# Mutating a nanobody against a bacterial iron-sulfur cluster assembly accessory protein

The target is an iron-sulfur cluster assembly accessory protein from bacteria.

Target sequence: MITLSPRAADQIRQMQRDNAATGQPLRVLVEDGGCSGHQYGMSFDDPRPDDTRMESEGVPIVVDPASLKHLDGTHIDFDDGLQGRGFEIKNPNAKNTCGCGKSFG

Starting nanobody, numbered sequentially along the chain: QLQLVETGGGLVKPGGSLRLSCVVSGFTSSNYINAWVRQAPGKELEWVSSILPGHNSTYYEDSVKGRFTISTDNAKNTLYLQMSSLKPEDTAVYYCARQNLFRIGSWYWGQGTQVTVSS

Co-folded model of the target and the binder:
């Protein structure tokens, strides 16, 4: 459903340690906003009864019902070397992709 | 209220050095990518350098590699760019920028500091 590259999973595990969230699932969410009309977010919190639960690269993932409509088939990568841009989203449901270079200001 | 404030710009002769600083106020999270971005007169924004948290992994645009060094001081919430062997083509407004890793694709940036390299 949602997939992580190995690099993204490694970075997420580091973020879990840094935020005292080891063992909590990764929440992936979508809000309206941003330069392309969608804002992608992540958090670490406990599963809720209505969440869809999944796992990628050993990282448990939860998604609320409203966000799931926008996230099916989404791939999350982490660019740690080429241009240093951090997490990148590849979402087949998005008509426009927000590039970080166009969001300044 | 998160704010990024750049300092350290100025006028310098070719071959000179400057150290840019970026202080972040209102900081509440430690999971950021930090970057320097510049805009020369009449040109598009150009990524100069990035530093990832935790492992000090760094990226440099080819034209500055070997001359510029990015670093952080997390105790002071400060990002640095040490610039050496400056050239006239380095003339630009330099912005510090950060991405909260929990807000994919969103960058915050400051007002910028002018660097002018001229004889």
């Amino acid at each position: 459903m949602i997939t992580l590259s190995p690099r993204a999973a490694d970075q997420i595990r580091q973020m879990q340690r840094d935020n005292a969230a080891t063992g909590q699932p990764l929440r992936v969410l979508v809000e309206d906003g941003g330069c392309s009309g969608h804002q992608y977010g992540m958090s670490f919190d406990d599963p809720r009864p209505d969440d869809t639960r999944m796992e990628s690269e050993g990282v448990p993932i939860v998604v609320d019902p409203a966000s799931l409509k926008h996230l099916d088939g989404t791939h999350i990568d982490f660019d740690d070397g080429l241009q240093g841009r951090g997490f990148e989203i590849k979402n087949p449901n998005a008509k426009n992709t927000c590039g970080c270079g166009k969001s300044f200001g | 209220q998160l704010q990024l404030v750049e300092t350290g710009g100025g006028l310098v002769k070719p071959g000179g050095s400057l150290r840019l600083s970026c202080v972040v106020s209102g900081f509440t999270s430690s999971n950021y990518i930090n970057a320097w971005v510049r805009q020369a007169p009449g040109k598009e924004l150009e990524w100069v350098s990035s530093i990832l948290p935790g492992h000090n992994s760094t990226y440099y645009e080819d034209s500055v590699k070997g001359r510029f060094t990015i670093s952080t001081d997390n105790a002071k919430n400060t990002l640095y760019l040490q610039m050496s062997s400056l050239k006239p083509e380095d003339t630009a407004v330099y912005y510090c920028a950060r991405q909260n890793l929990f807000r994919i694709g969103s960058w915050y940036w400051g007002q910028g500091t002018q660097v002018t390299v001229s004889s």

All structures and binding effects described here, however plausible, are computed rather than measured.

## Trial 1: L101I and W107Q

In the binder's CDR3, L101 rests against target M15 and F87, and W107 against target R85 and F104. Together, L101I and W107Q are predicted to compromise affinity relative to the starting design, which remains the parent sequence.

The variant has no reliable pose. Moving the branch point at 101 or removing the large ring at 107 may disturb packing.

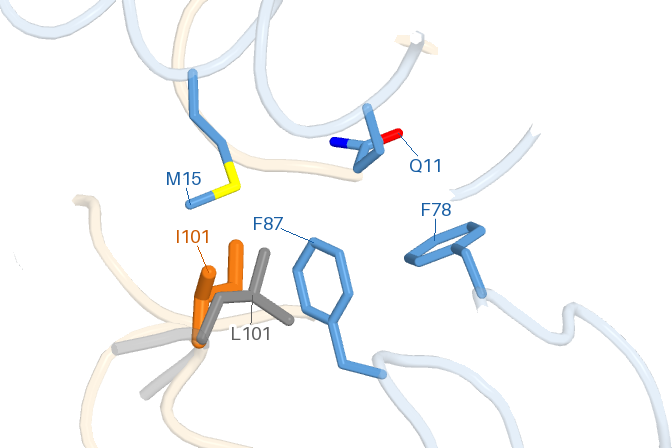
L101I near target M15 and F87, with the old side chain gray, the new one orange and target residues blue. Dashes in these pictures mark polar contacts in a single prediction; a bond that most other predictions lack is treated as absent in the text.

## Trial 2: L52F and R103Y

Binder L52, in CDR2, touches target F78, while R103, in CDR3, forms a salt bridge with target E31. Predicted binding by the L52F/R103Y variant trails that of the parent sequence, which is kept.

The new contacts are uncertain. A rigid ring may fit poorly at either position, but the effects cannot be separated.

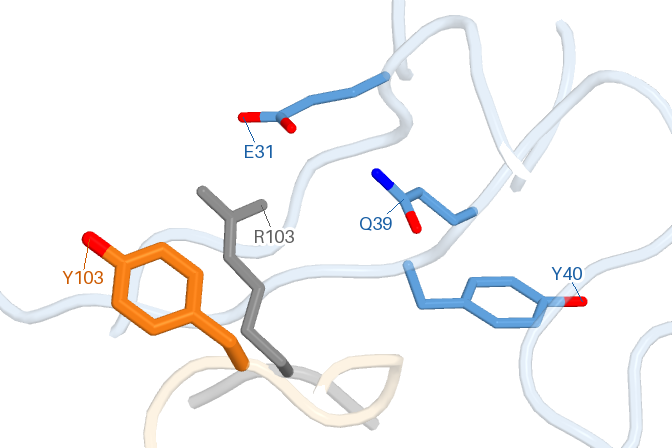
R103Y with target E31, Q39 and Y40.

## Trial 3: H55S, L101W and W107T

In CDR2, binder H55 hydrogen-bonds to target Q14. H55S shortens it, L101W enlarges the residue facing target M15 and F87, and W107T shrinks the one facing target R85 and F104. This variant gives a predicted affinity loss and is set aside.

No dependable pose emerges. Tryptophan may be too large for the leucine's site, while the smaller replacements could give up useful contact.

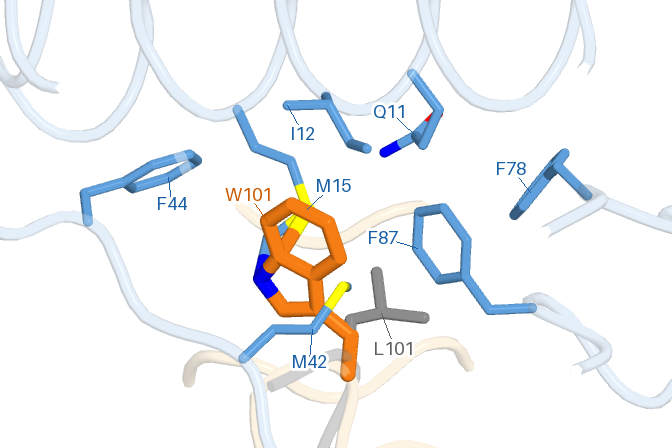
L101W among target M15, M42, F44, F78 and F87.

## Trial 4: H55D, L101T and W107L

The same binder positions change again: H55 beside target Q14, L101 against target M15 and F87, and W107 against target R85 and F104. The computed outcome is a loss of binding, so the parent sequence stands.

The variant cannot be placed with confidence. Short, polar threonine may cover the greasy patch less well than leucine, though either accompanying mutation could also contribute.

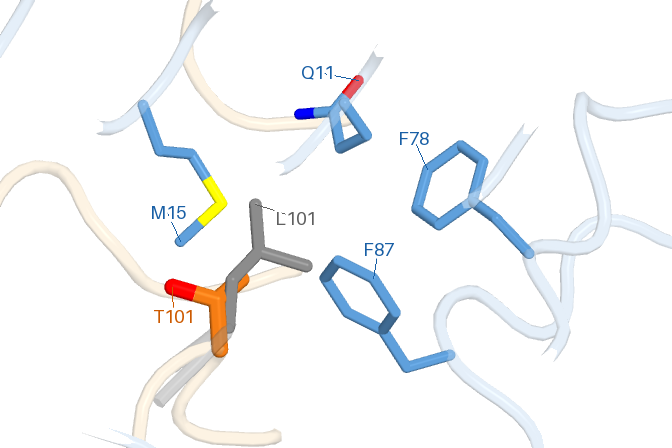
L101T with target Q11, M15, F78 and F87.

## Trial 5: N31S, L52N and G54S

Binder N31, in CDR1, hydrogen-bonds to target N19. In CDR2, L52 lies against target F78, and G54 has no lasting contact. The three mutations are predicted to boost affinity, and the variant becomes the parent sequence.

S31 keeps the bond to target N19, N52 hydrogen-bonds to target Q11 and D80, and S54 meets target Q14. Elsewhere, binder H55 gains a hydrogen bond to target Q11, binder I33 and Y59 engage target D80, and binder S50 leaves target G84. A polar CDR2 probably suits these amide and acid groups, although no mutation is tested alone.

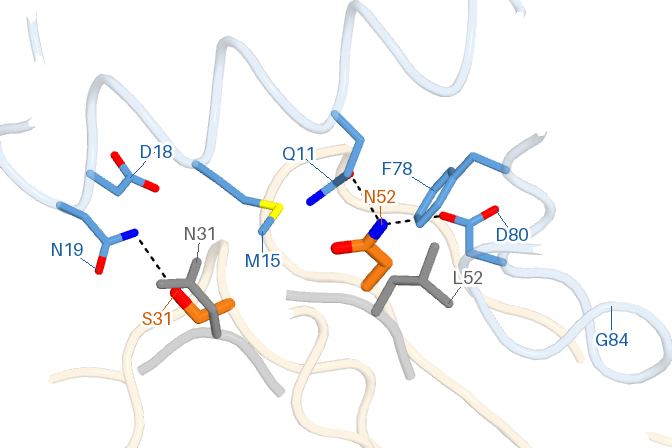
L52N and N31S with target Q11, N19, F78 and D80.

## Trial 6: Y59T, L101F and G105E

Binder Y59, in CDR2, hydrogen-bonds to target D80 and lies along target D80 to L82. L101 contacts target Q11, M15 and F87, while G105, in CDR3, grazes target C100. Modelled binding by the variant falls far behind that of the parent sequence, and it is dropped.

Without a trustworthy pose, the cause is conjectural: phenylalanine and glutamate could crowd CDR3, and replacing glycine restricts the loop's backbone.

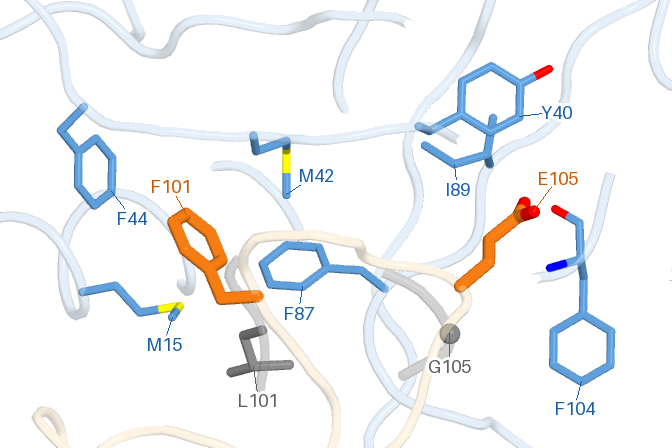
L101F and G105E with target M15, Y40, M42, F87 and F104.

## Trial 7: S30K, Y59N and Q99L

Each original binder residue makes a hydrogen bond: S30 in CDR1 to target D18, Y59 to target D80, and Q99 in CDR3 to the backbone of target R85. The variant yields a predicted affinity gain, and all three mutations are carried forward.

N59 bonds to the backbone of target D80 and still touches target G81 and L82. K30 only skims target D18 and N19, as L99 does target R85 and G86. Binder framework residue W47 gains target Q83, while binder I33 loses target F78. These contacts do not readily explain the improvement.

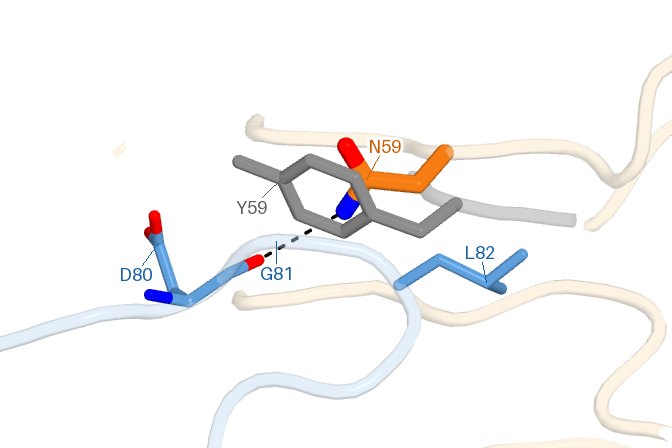
Y59N beside target D80, G81 and L82.

## Trial 8: P53S and L99T

Binder P53, in CDR2, has no persistent target contact, and L99 only brushes target R85 and G86. The predicted outcome of P53S with L99T is a gain in binding, and both join the parent sequence.

Neither new residue steadily touches the target. Binder W47 moves from target L82 and Q83 to R85, which binder W107 also contacts, and binder H55 loses its bond to target Q11. The benefit may be indirect, perhaps through loop shape.

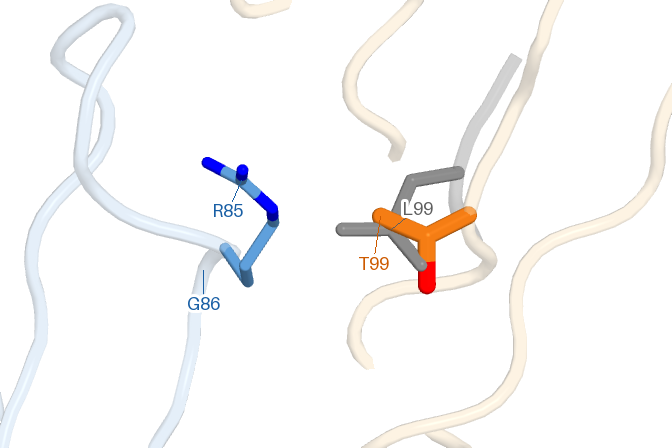
L99T with target R85 and G86.

## Trial 9: S31M, I33T and F102Y

In the binder's CDR1, S31 touches target M15 and bonds to target N19, while I33 meets target D80. In CDR3, F102 nestles among target M15, N19, M42, S43 and F44. The mutations are expected to compromise affinity severely and are discarded.

The bound arrangement is uncertain. Tyrosine's hydroxyl may be costly to bury in a largely nonpolar site, or the CDR1 changes may spoil the fit.

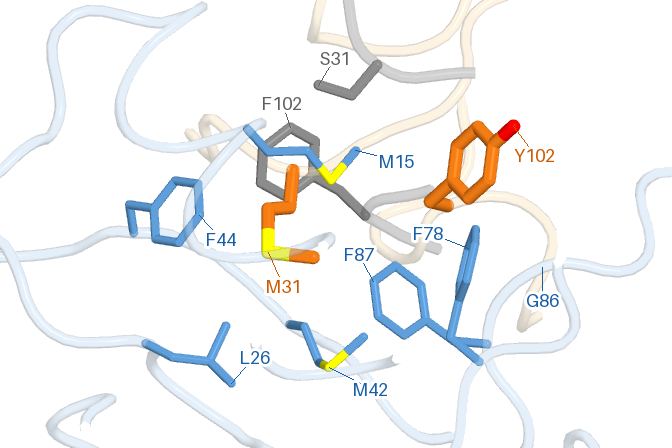
F102Y and S31M with target M15, M42, F44 and F87.

## Trial 10: S31D, F102S and W107Q

Binder S31 bonds to target N19, F102 sits against target M15, M42 and F44, and W107 leans on target R85. Predicted binding by this variant trails far behind that of the parent sequence, which is retained.

No convincing pose is found. Serine cannot fill the space of a phenyl ring, a plausible cause, though the new charge at 31 and the missing tryptophan may also matter.

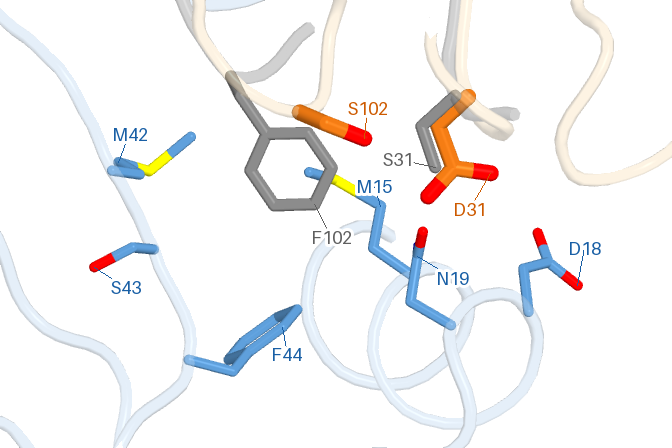
F102S and S31D, overlaid on the parent's pose, with target M15, D18, N19, M42 and F44.

## Trial 11: H55N, S57I and I104L

In the binder's CDR2, H55 contacts target Q14 and S57 grazes target D80. In CDR3, I104 fits against target Y40, M42, F87 and I89, its backbone hydrogen-bonded to that of Y40. The variant shows a predicted affinity loss and is not kept.

L104 reaches the same residues but lacks the backbone bond. N55 only brushes target D80, and I57 makes no stable contact. Isoleucine's branching near the backbone may favor pairing with the target strand, although losing the histidine contact could also count.

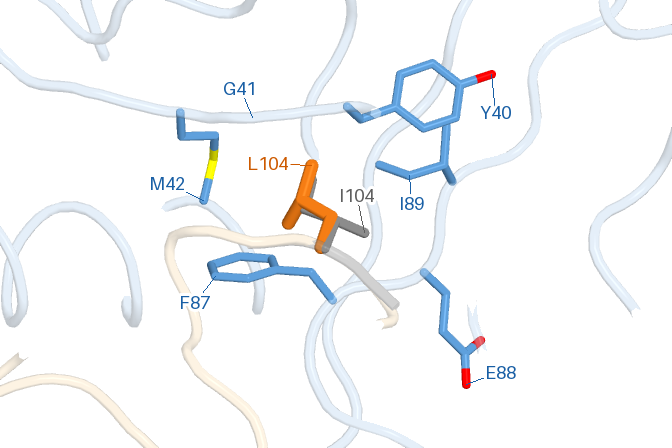
I104L among target Y40, M42, F87 and I89.

## Trial 12: N59Y, T99N and R103D

Binder N59 bonds to the backbone of target D80 and touches target L82. T99 has no steady target partner, and R103 by now only skims target Q39 and Y40. The computed outcome is no real change in binding, so the parent sequence stays.

Y59 bonds to target D80 and lies along target D80 to L82, while N99 grazes target R85 and D103 grazes target Y40. Tolerance of a charge reversal suggests that position 103 contributes little here.

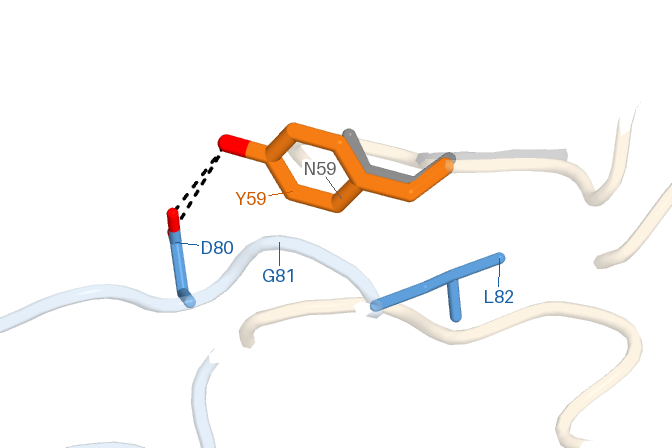
N59Y with target D80, G81 and L82.

## Trial 13: I33H and I104V

Binder I33 rests on target D80, and I104 on target Y40, M42, F87 and I89. The mutations are predicted to compromise affinity sharply and are left behind.

V104 keeps the backbone bond to target Y40 but no longer reaches target M42. H33 still meets target D80, and added contacts from binder W47, S57 and N59 do not compensate. Valine may underfill the hydrophobic site, though a cost from histidine cannot be excluded.

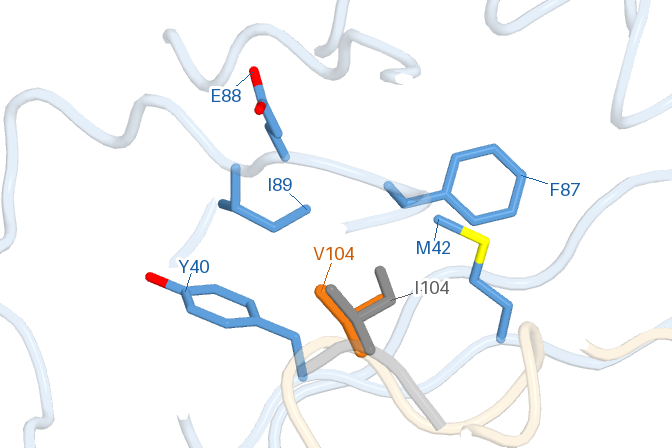
I104V with target Y40, M42, F87 and I89.

## Trial 14: S54N, S57G and R103I

Binder S54 hydrogen-bonds to target Q11 and D18 and touches target Q14. S57 lightly contacts target D80, as R103 does target Q39 and Y40. Predicted binding by the variant resembles that of the parent sequence, which is kept.

N54 retains only the Q14 contact, G57 has no steady partner, and I103 settles against target Q39. Binder F102 loses target S43, but new packing, including binder L45 on target F104 and W47 on target L82, may offset the losses.

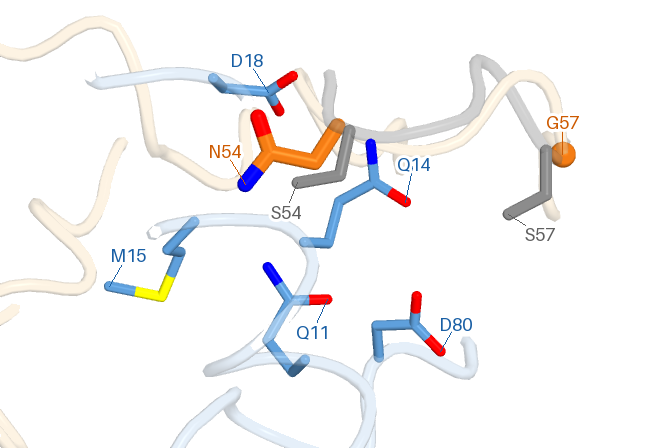
S54N and S57G with target Q11, Q14, D18 and D80.

## Trial 15: K30L, N59Y and R103M

Binder K30 grazes target D18 and N19, N59 engages target D80 and L82, and R103 brushes target Q39 and Y40. The variant reaches predicted affinity parity, leaving the parent sequence unchanged.

L30 and M103 stay just as peripheral, and Y59 again bonds to target D80. The two positive charges appear dispensable, and either asparagine or tyrosine seems to suit position 59.

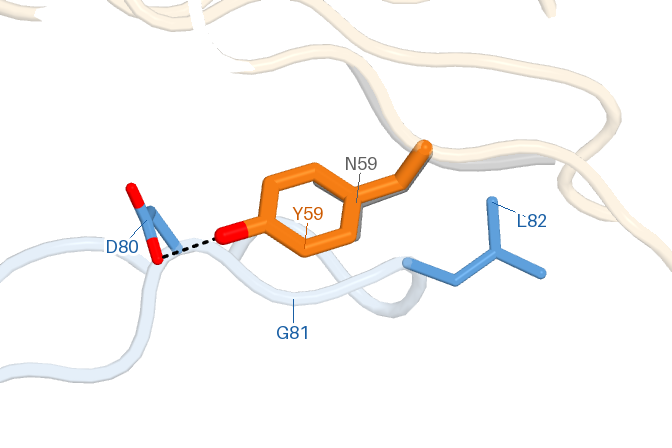
N59Y alongside target D80, G81 and L82.

## Trial 16: N52S, L101P and I104T

Binder N52 hydrogen-bonds to target Q11 and D80, L101 covers target M15 and F87, and I104 contacts target Y40, M42, F87 and I89. The predicted outcome is a large loss of binding, and the variant is dropped.

Its contacts cannot be assigned reliably. Proline may distort CDR3, threonine brings a hydroxyl to a greasy site, and serine may be too short to bridge asparagine's partners.

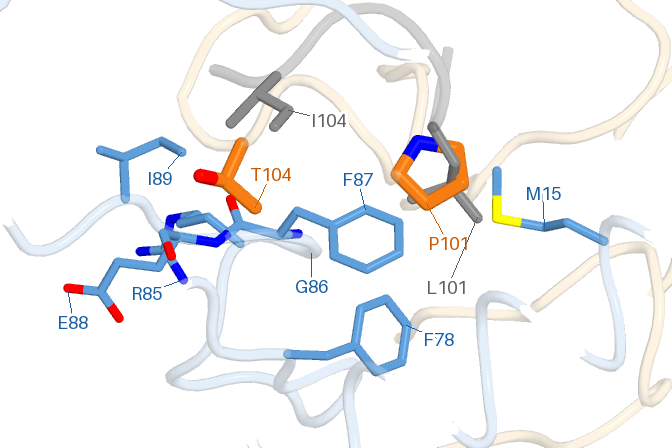
I104T and L101P, overlaid on the parent's pose, with target M15, F78, F87 and I89.

## The resulting design

The best design comes from trial 8 and is predicted to bind far better than the start, with moderate confidence in its modelled interface. It carries S30K, N31S, L52N, P53S, G54S, Y59N and Q99T.

Final sequence: QLQLVETGGGLVKPGGSLRLSCVVSGFTSKSYINAWVRQAPGKELEWVSSINSSHNSTNYEDSVKGRFTISTDNAKNTLYLQMSSLKPEDTAVYYCARTNLFRIGSWYWGQGTQVTVSS

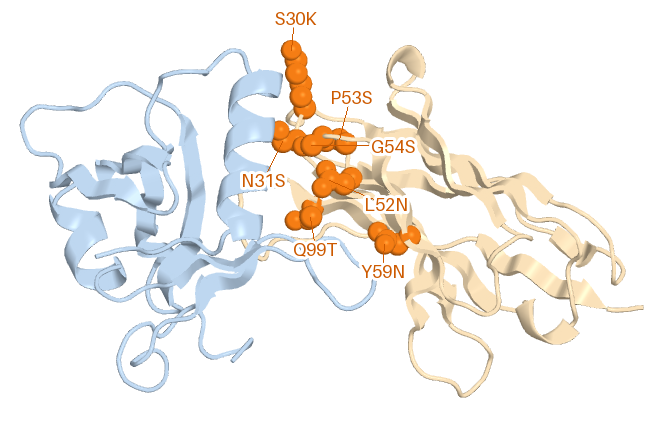
The final complex, with the target pale blue, the binder pale orange and side chains that differ from the start as orange spheres.

## What this target wants from a binder

The predictions favor a hydrophobic CDR3: L101 against target M15 and F87, F102 against target M15, M42 and F44, and I104 against target Y40, M42, F87 and I89. The backbones of binder F102 and I104 pair with target M42 and Y40, while binder W47 and W107 rest on target R85.

Around this core, they favor compact, neutral hydrogen-bonding side chains: S31 for target N19, N52 for target Q11 and D80, and serine or asparagine at 54 beside target Q14. Binder position 59 accepts asparagine or tyrosine at target D80, and positions 30 and 103 tolerate quite different chemistry.

They argue against changing the size, branching or polarity of binder L101, F102, I104 and W107, or making I33 polar. Every variant that does so loses predicted affinity, even with conservative replacements, though each carries several mutations and the individual costs remain inferences.